The binder covers a largely helical stretch of an XRE family transcriptional regulator from Eubacteriales, a surface of leucines and phenylalanines interspersed with polar and charged side chains. The binder, a 65-residue minibinder, lays its second and third helices along it.

Target sequence: MALQKNLADSMAAIRTERKKSLSEFAEELSISRSSLQDILKGKSNPTLSTVELIAKQLEVDPLMLLSCSKSEMHATVYLAHLLDWFQQLSIEQQQEFAAAVDTLFAILIGHKKEGKL

Starting design: NELIEELSTPEGRRMLKVFRFNVRYYMPRYIERISSPEQKKNFRRLQSALMKLVDALIEIVEENQ

Predicted structure:
Amino acid sequence: MALQKNLADSMAAIRTERKKSLSEFAEELSISRSSLQDILKGKSNPTLSTVELIAKQLEVDPLMLLSCSKSEMHATVYLAHLLDWFQQLSIEQQQEFAAAVDTLFAILIGHKKEGKL
Amino acid sequence: NELIEELSTPEGRRMLKVFRFNVRYYMPRYIERISSPEQKKNFRRLQSALMKLVDALIEIVEENQ
């Protein structure tokens, strides 16, 4: 039940983000349109092998498809976009960005120690 | 602080934990596909920094319970 809903929500979020019609998405996944509809309605109980094939075609981790609600899957998709963007940076810019994230952590911990958070 | 308040909701806390899961388990698979050793090194640095940040955020949010 929960895994079927998580899978449905995750695939719906990916389809929306990639702006695919139901027919285009089914073709990309190499499954019938009716099978995709059953999955998206949360009524399908696909095999683990089927989930792995879907994950491979979507280029995502199968555990991600099964483990989160729709809103949480949006967070996963946005991380993938961040990583694609990070890959486009020069080596020096990548180092600067990682250091900036460390700076954010240091600021957050400083506020926590002062009781401001 | 509007960000902390949003993250403190039940949905926000779940989202933080999903983000932490993705940084811990999804990023290594992404990094495996990177051919450049220099880039891989920087991605691993980014992963380490993100883990520290999200762990701290989760701690703050859970302490505000």

All structures and binding outcomes here are computed predictions, with no measurements behind them. Each variant makes substitutions in the working design, the best binder so far, and is compared with it.

## Variant 1: Arg33

In which direction does Arg33 to Gln push predicted binding?

Result: Nowhere much. Neither side chain at this helix 2 position keeps a steady hold on the target, so the charge seems dispensable. The starting design stays.

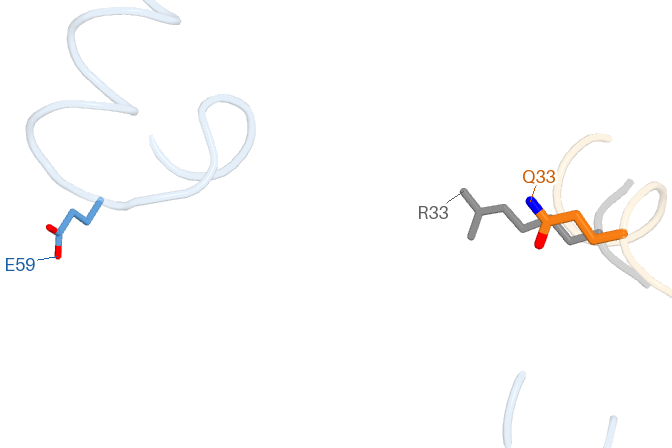
Arg33 to Gln near the target's Glu59, with the old side chain gray, the new one orange and target residues blue. Dashes in these pictures mark polar contacts in a single prediction; only those that persist from model to model count as bonds in the text.

## Variant 2: Gln39 and Leu57

What happens to predicted binding with Gln39 to Trp and Leu57 to Phe?

Result: It gets far weaker, and no reliable complex emerges. On helix 3, Gln39 only grazed the target, while Leu57 rested against the target's Leu108. Either bulky ring might disrupt the fit, and neither is kept.

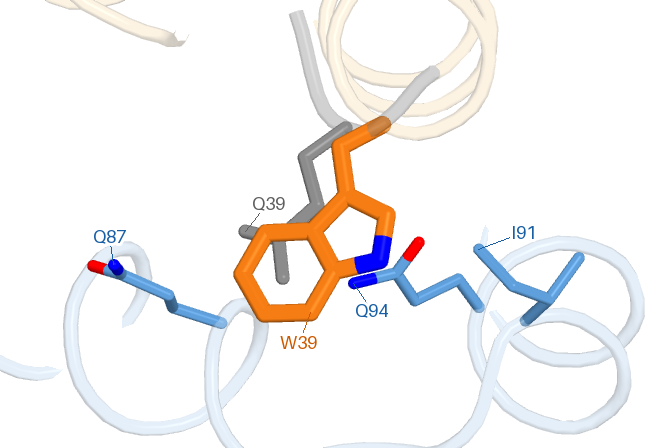
Gln39 to Trp, with the target's Gln87, Ile91 and Gln94.

## Variant 3: Ile60

Does Ile60 to Leu tighten or loosen the modelled complex?

Result: Neither, to speak of. Near the end of helix 3, leucine trades the target's Leu108 and Lys112 for its Leu117, apparently an even exchange. Ile60 stays.

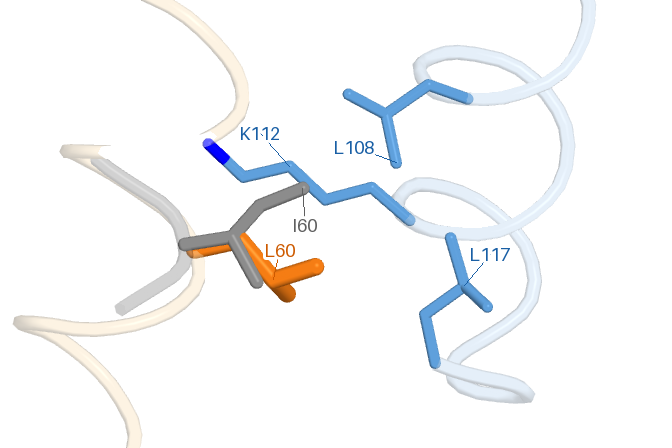
Ile60 to Leu, with the target's Leu108, Lys112 and Leu117.

## Variant 4: Arg29

How does Arg29 to Asn affect predicted recognition of the target?

Result: It looks essentially the same. Helix 2 loses a salt bridge to the target's Asp61, but water competes for such pairs, and they are often worth little. The working design is unchanged.

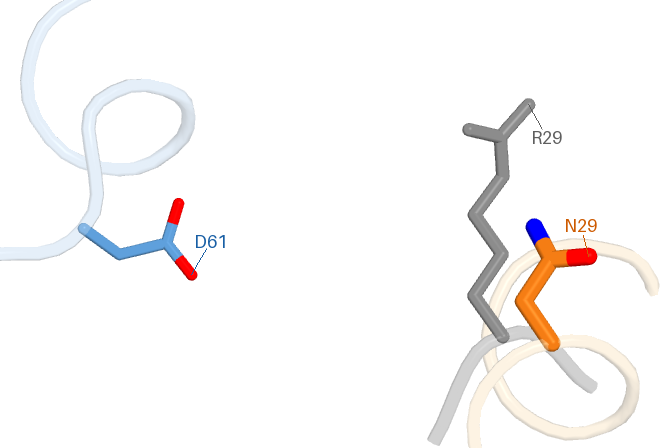
Arg29 to Asn, with the target's Asp61.

## Variant 5: Met15 and Val18

Which way do Met15 to Phe and Val18 to Thr move predicted binding?

Result: Upward. On helix 2, Met15 only brushed the target's Ala75, whereas phenylalanine lies against both His74 and Ala75. Thr18 keeps valine's contact with the target's Glu72 and adds Ala75. Fuller coverage of this patch probably helps, though neither substitution is tested alone. Both enter the working design.

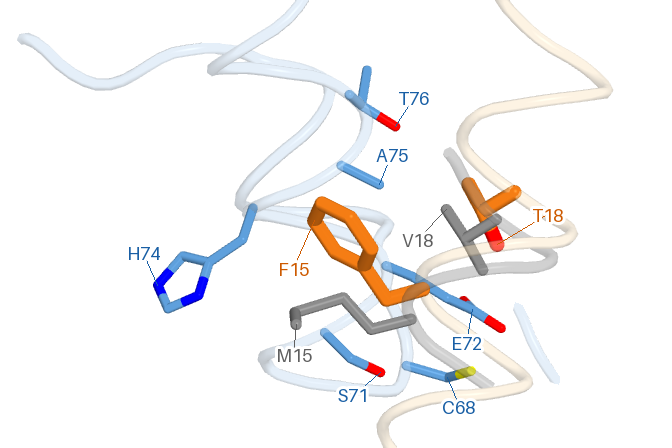
Met15 to Phe and Val18 to Thr, with target residues including Glu72, His74 and Ala75.

## Variant 6: Glu11 and Leu53

What becomes of predicted binding if we go with Glu11 to Asp and Leu53 to Ala?

Result: It weakens. The shorter Asp11 loses the hydrogen bonds to the target's Ser71. On helix 3, Ala53 still meets the target's Phe105 but no longer reaches Leu104, possibly leaving a hydrophobic gap. The binder's Arg14, Tyr26 and Ile60 also lose contacts. The pair is dropped.

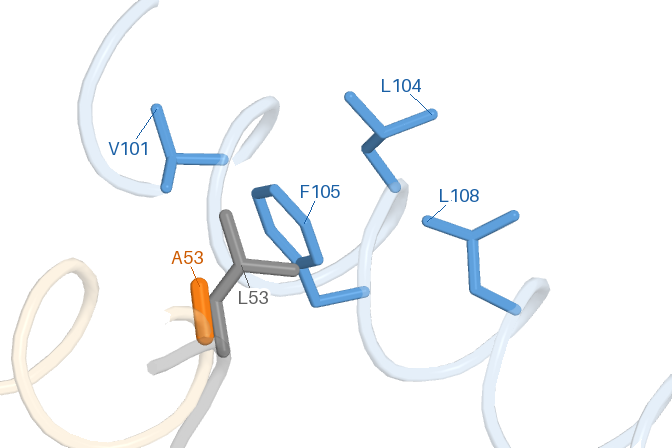
Leu53 to Ala, with the target's Val101, Leu104, Phe105 and Leu108.

## Variant 7: Leu46

In the model, does Leu46 to Tyr tighten or loosen the complex?

Result: It loosens it severely, leaving no trustworthy pose. Leu46, on helix 3, nestles against the target's Phe86 and Phe97. That oily site likely has no room for a larger ring with a polar hydroxyl. Leu46 stays.

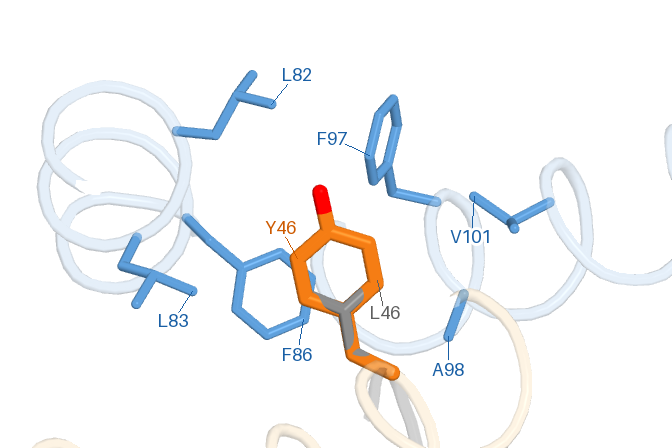
Leu46 to Tyr, with target residues including Phe86 and Phe97.

## Variant 8: Phe43 and Leu57

What do Phe43 to Arg and Leu57 to Arg do to predicted recognition?

Result: It suffers badly, with no dependable placement of the binder. Phe43 covered the target's Leu83, Phe86 and Gln87, and Leu57 its Leu108. Burying charge on such mostly hydrophobic patches is costly, a plausible cause at either site. Both are discarded.

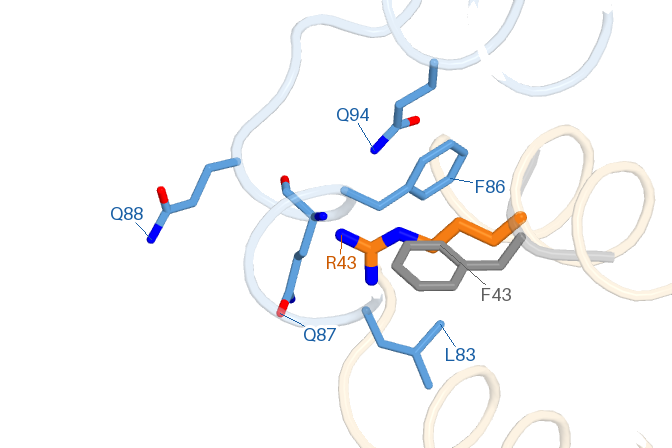
Phe43 to Arg, laid onto the earlier design's pose, with target residues including Leu83, Phe86 and Gln87.

## Variant 9: Asn1, Glu11 and Arg45

In which direction do Asn1 to Val, Glu11 to Arg and Arg45 to Lys push predicted binding?

Result: Downward. Arg11 gives up the hydrogen bonds to the target's Ser71 and brings a positive charge near its Lys70. Repulsion is a reasonable suspect, since positions 1 and 45 hardly touched the target, but it is not isolated. None is kept.

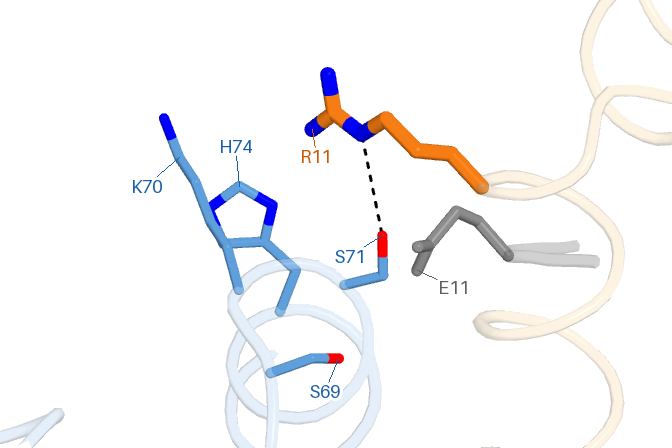
Glu11 to Arg, with target residues including Lys70 and Ser71.

## Variant 10: Arg14, Tyr30 and Lys52

What happens to predicted binding with Arg14 to Ala, Tyr30 to Met and Lys52 to Met?

Result: It gets weaker. Positions 14 and 52 lose salt bridges to the target's Glu72 and Asp102. Met30 still touches the target's Leu83 but lacks the hydroxyl for tyrosine's hydrogen bonds to that residue's backbone, Asp84 and Gln87. Any of these polar losses could matter, and the working design stands.

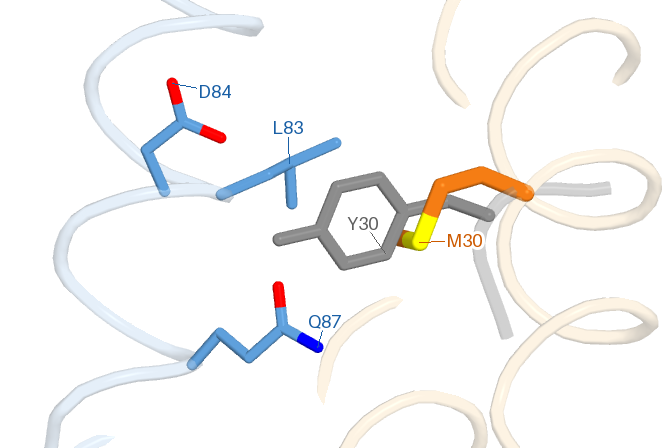
Tyr30 to Met, with the target's Leu83, Asp84 and Gln87.

## Variant 11: Ala49

Does Ala49 to Ile tighten or loosen the modelled complex?

Result: It loosens it. Alanine sits against the target's Val101, and isoleucine adds Ala98 and Asp102. Further along helix 3, however, Leu53 loses the target's Leu104 and Ala56 its Phe105, suggesting that the extra bulk props the helices apart. Ala49 stays.

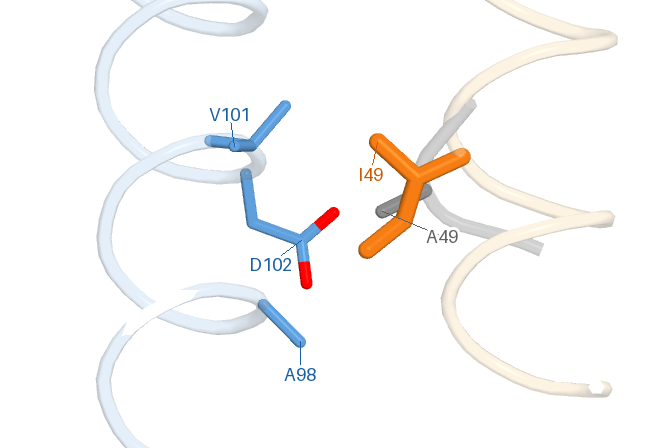
Ala49 to Ile, with the target's Ala98, Val101 and Asp102.

## Variant 12: Asn42 and Leu46

How do Asn42 to Arg and Leu46 to Ile affect predicted recognition?

Result: It suffers greatly, and no convincing complex forms. Asn42 touched the target's Phe86 and hydrogen-bonded to Gln94 and the Ile91 backbone. Arginine may be too long there, or isoleucine's branching may misfit Leu46's aromatic site. Neither is kept.

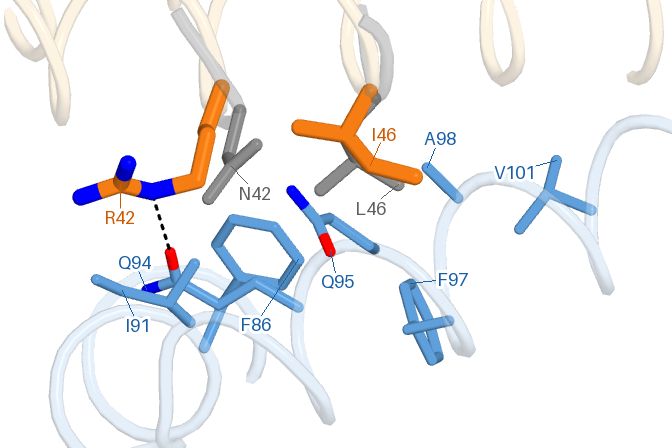
Asn42 to Arg and Leu46 to Ile, with target residues including Phe86, Ile91, Gln94 and Phe97.

## Variant 13: Phe21

Which way does Phe21 to Arg move predicted binding?

Result: Upward. The contacts don't explain it: in this design neither side chain steadily touches the target, and the binder's Arg14 even loses its salt bridge. Perhaps a charged residue better suits this part of helix 2. Arg21 joins the working design.

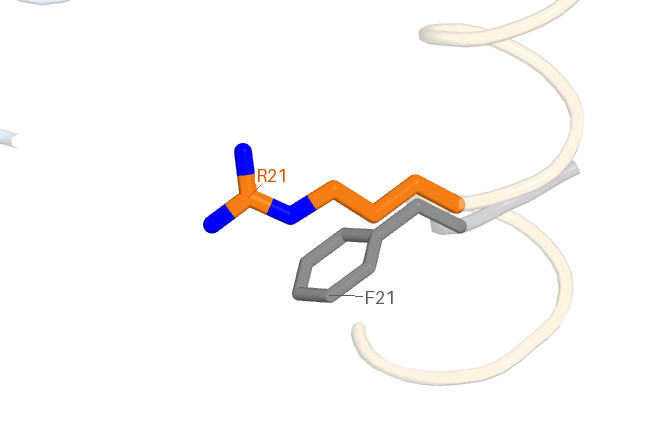
Phe21 to Arg, with no target residue close enough to draw.

## Variant 14: Phe43

What becomes of predicted binding if we go with Phe43 to Leu?

Result: It weakens. Leucine keeps the target's Phe86 but loses Leu83 and Gln87, and the binder's Tyr30 no longer hydrogen-bonds to that glutamine. The site seems to need the ring's breadth as well as its hydrophobicity. Phe43 stays.

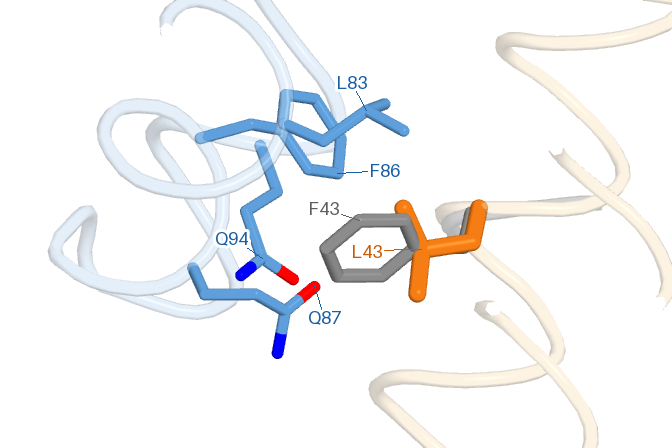
Phe43 to Leu, with target residues including Leu83, Phe86 and Gln87.

## Variant 15: Glu11

In the model, does Glu11 to Asp alone tighten or loosen the complex?

Result: Neither; it is roughly unchanged. A backbone hydrogen bond to the target's Ser71 disappears at little apparent cost. This points toward Leu53 to Ala as the problem in variant 6, though the background has since changed. Glu11 stays.

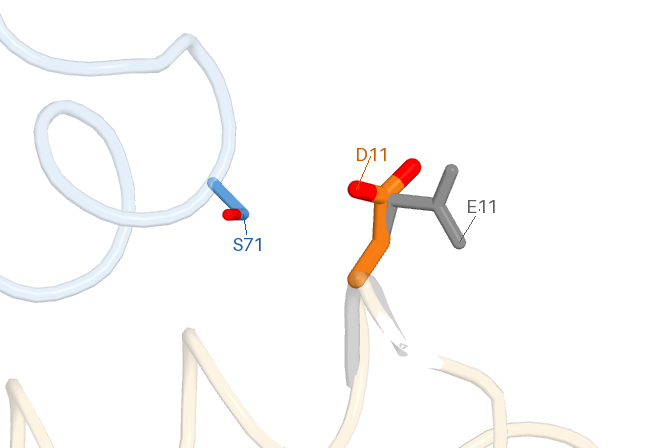
Glu11 to Asp, with the target's Ser71.

## Variant 16: Tyr26 and Ala49

What do Tyr26 to Val and Ala49 to Arg do to predicted recognition?

Result: It suffers sharply. On helix 2, Val26 leaves the target's Leu83 for Leu63. Arg49 gains a salt bridge to the target's Asp102, but the binder's Lys52 loses its own. Crowding at position 49 would echo variant 11, although losing the tyrosine may also count. Both are dropped.

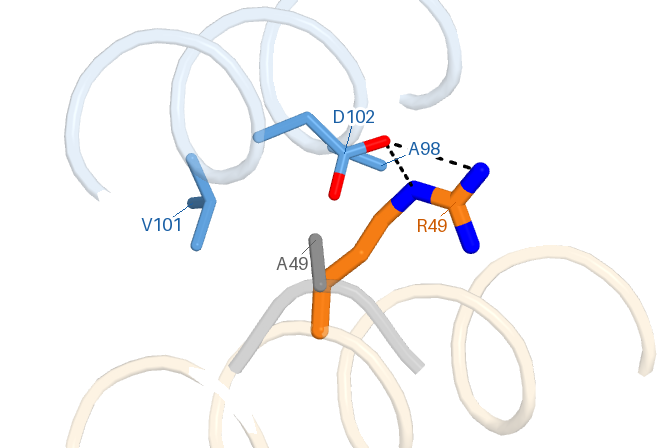
Ala49 to Arg, with the target's Ala98, Val101 and Asp102.

## Variant 17: Thr18, Asn22 and Glu59

In which direction do Thr18 to Met, Asn22 to Tyr and Glu59 to Asp push predicted binding?

Result: Downward. The larger Met18 and Tyr22 both reach the target's Met64, but position 18 loses Ala75 and position 22 its hydrogen bond to Thr76. The shorter Asp59 forfeits a salt bridge to the target's Lys112. The added packing apparently cannot repay these losses, and none is kept.

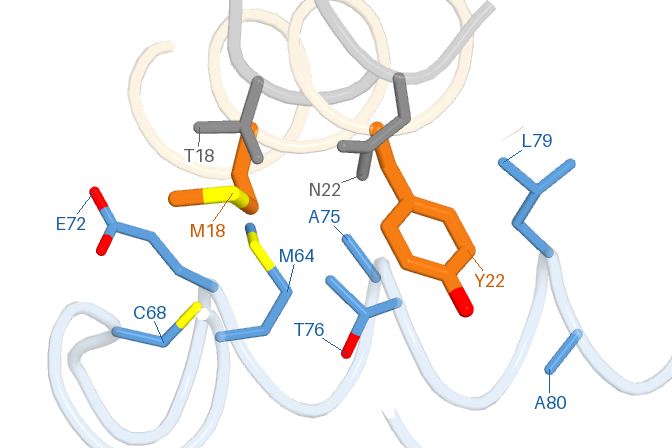
Thr18 to Met and Asn22 to Tyr, with target residues including Met64, Ala75 and Thr76.

## Variant 18: Asn1, Glu11 and Ala56

What happens to predicted binding with Asn1 to Ser, Glu11 to Asp and Ala56 to Leu?

Result: It improves. On helix 3, Ala56 touched only the target's Phe105, while leucine also reaches Leu108, Ile109 and Lys112, though the binder's Ile60 lets go of Leu108. Ser1 makes no steady contact and Asp11 alone was neutral, so filling this hydrophobic space is the likeliest explanation, albeit untested by itself. All three are carried forward.

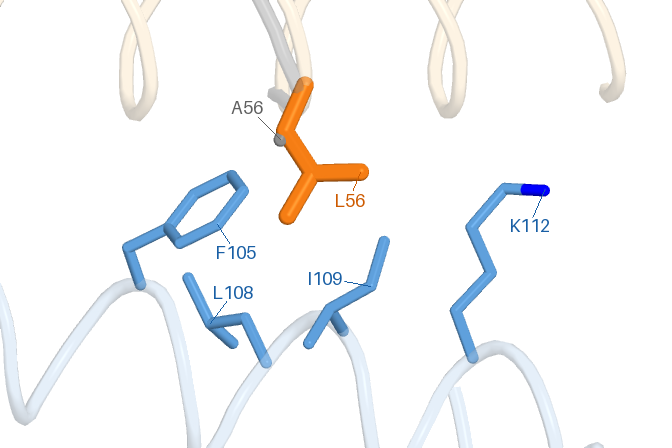
Ala56 to Leu, with the target's Phe105, Leu108, Ile109 and Lys112.

## What the target wants

The best design overall is variant 18, predicted to bind far better than the start, with a confidently modelled interface. It carries Ser1, Asp11, Phe15, Thr18, Arg21 and Leu56.

Final design: SELIEELSTPDGRRFLKTFRRNVRYYMPRYIERISSPEQKKNFRRLQSALMKLVDLLIEIVEENQ

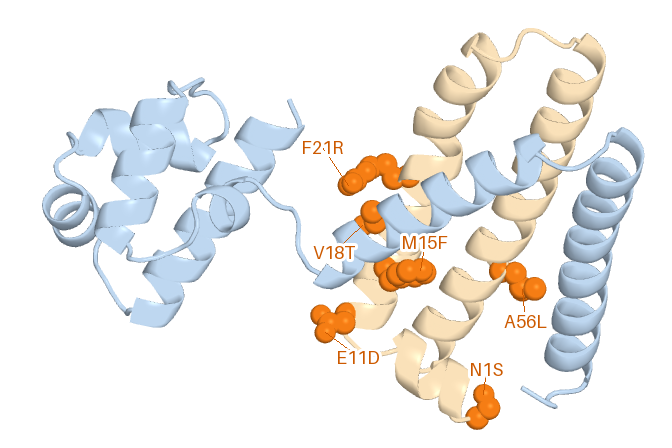
The final complex, with the target pale blue, the binder pale orange and side chains that differ from the start as orange spheres.

The predictions favor hydrophobic side chains sized to their sites. On helix 3, that means an aromatic Phe43 over the target's Leu83 and Phe86, a small Ala49 against its Val101, and leucines at 46, 53 and 56 along the strip from its Phe86 to Ile109. On helix 2, Phe15 and Thr18 cover the target's Ala75, and Tyr26 its Leu83.

The favored designs also keep polar partners: the binder's Asn22, Tyr30 and Asn42 hydrogen-bond to the target's Thr76, Asp84 and Gln94 respectively, while Lys52 pairs with its Asp102 and Glu59 with its Lys112. These were changed only in combination, so their individual worth is uncertain. Binder positions 29 and 33 look tolerant, and arginine is preferred to phenylalanine at 21.

The predictions argue most clearly against enlarging positions 46 and 49 or shrinking 43. More tentatively, they discourage trimming Leu53, putting charge or a ring at 57, and placing a positive residue at 11, beside the target's Lys70.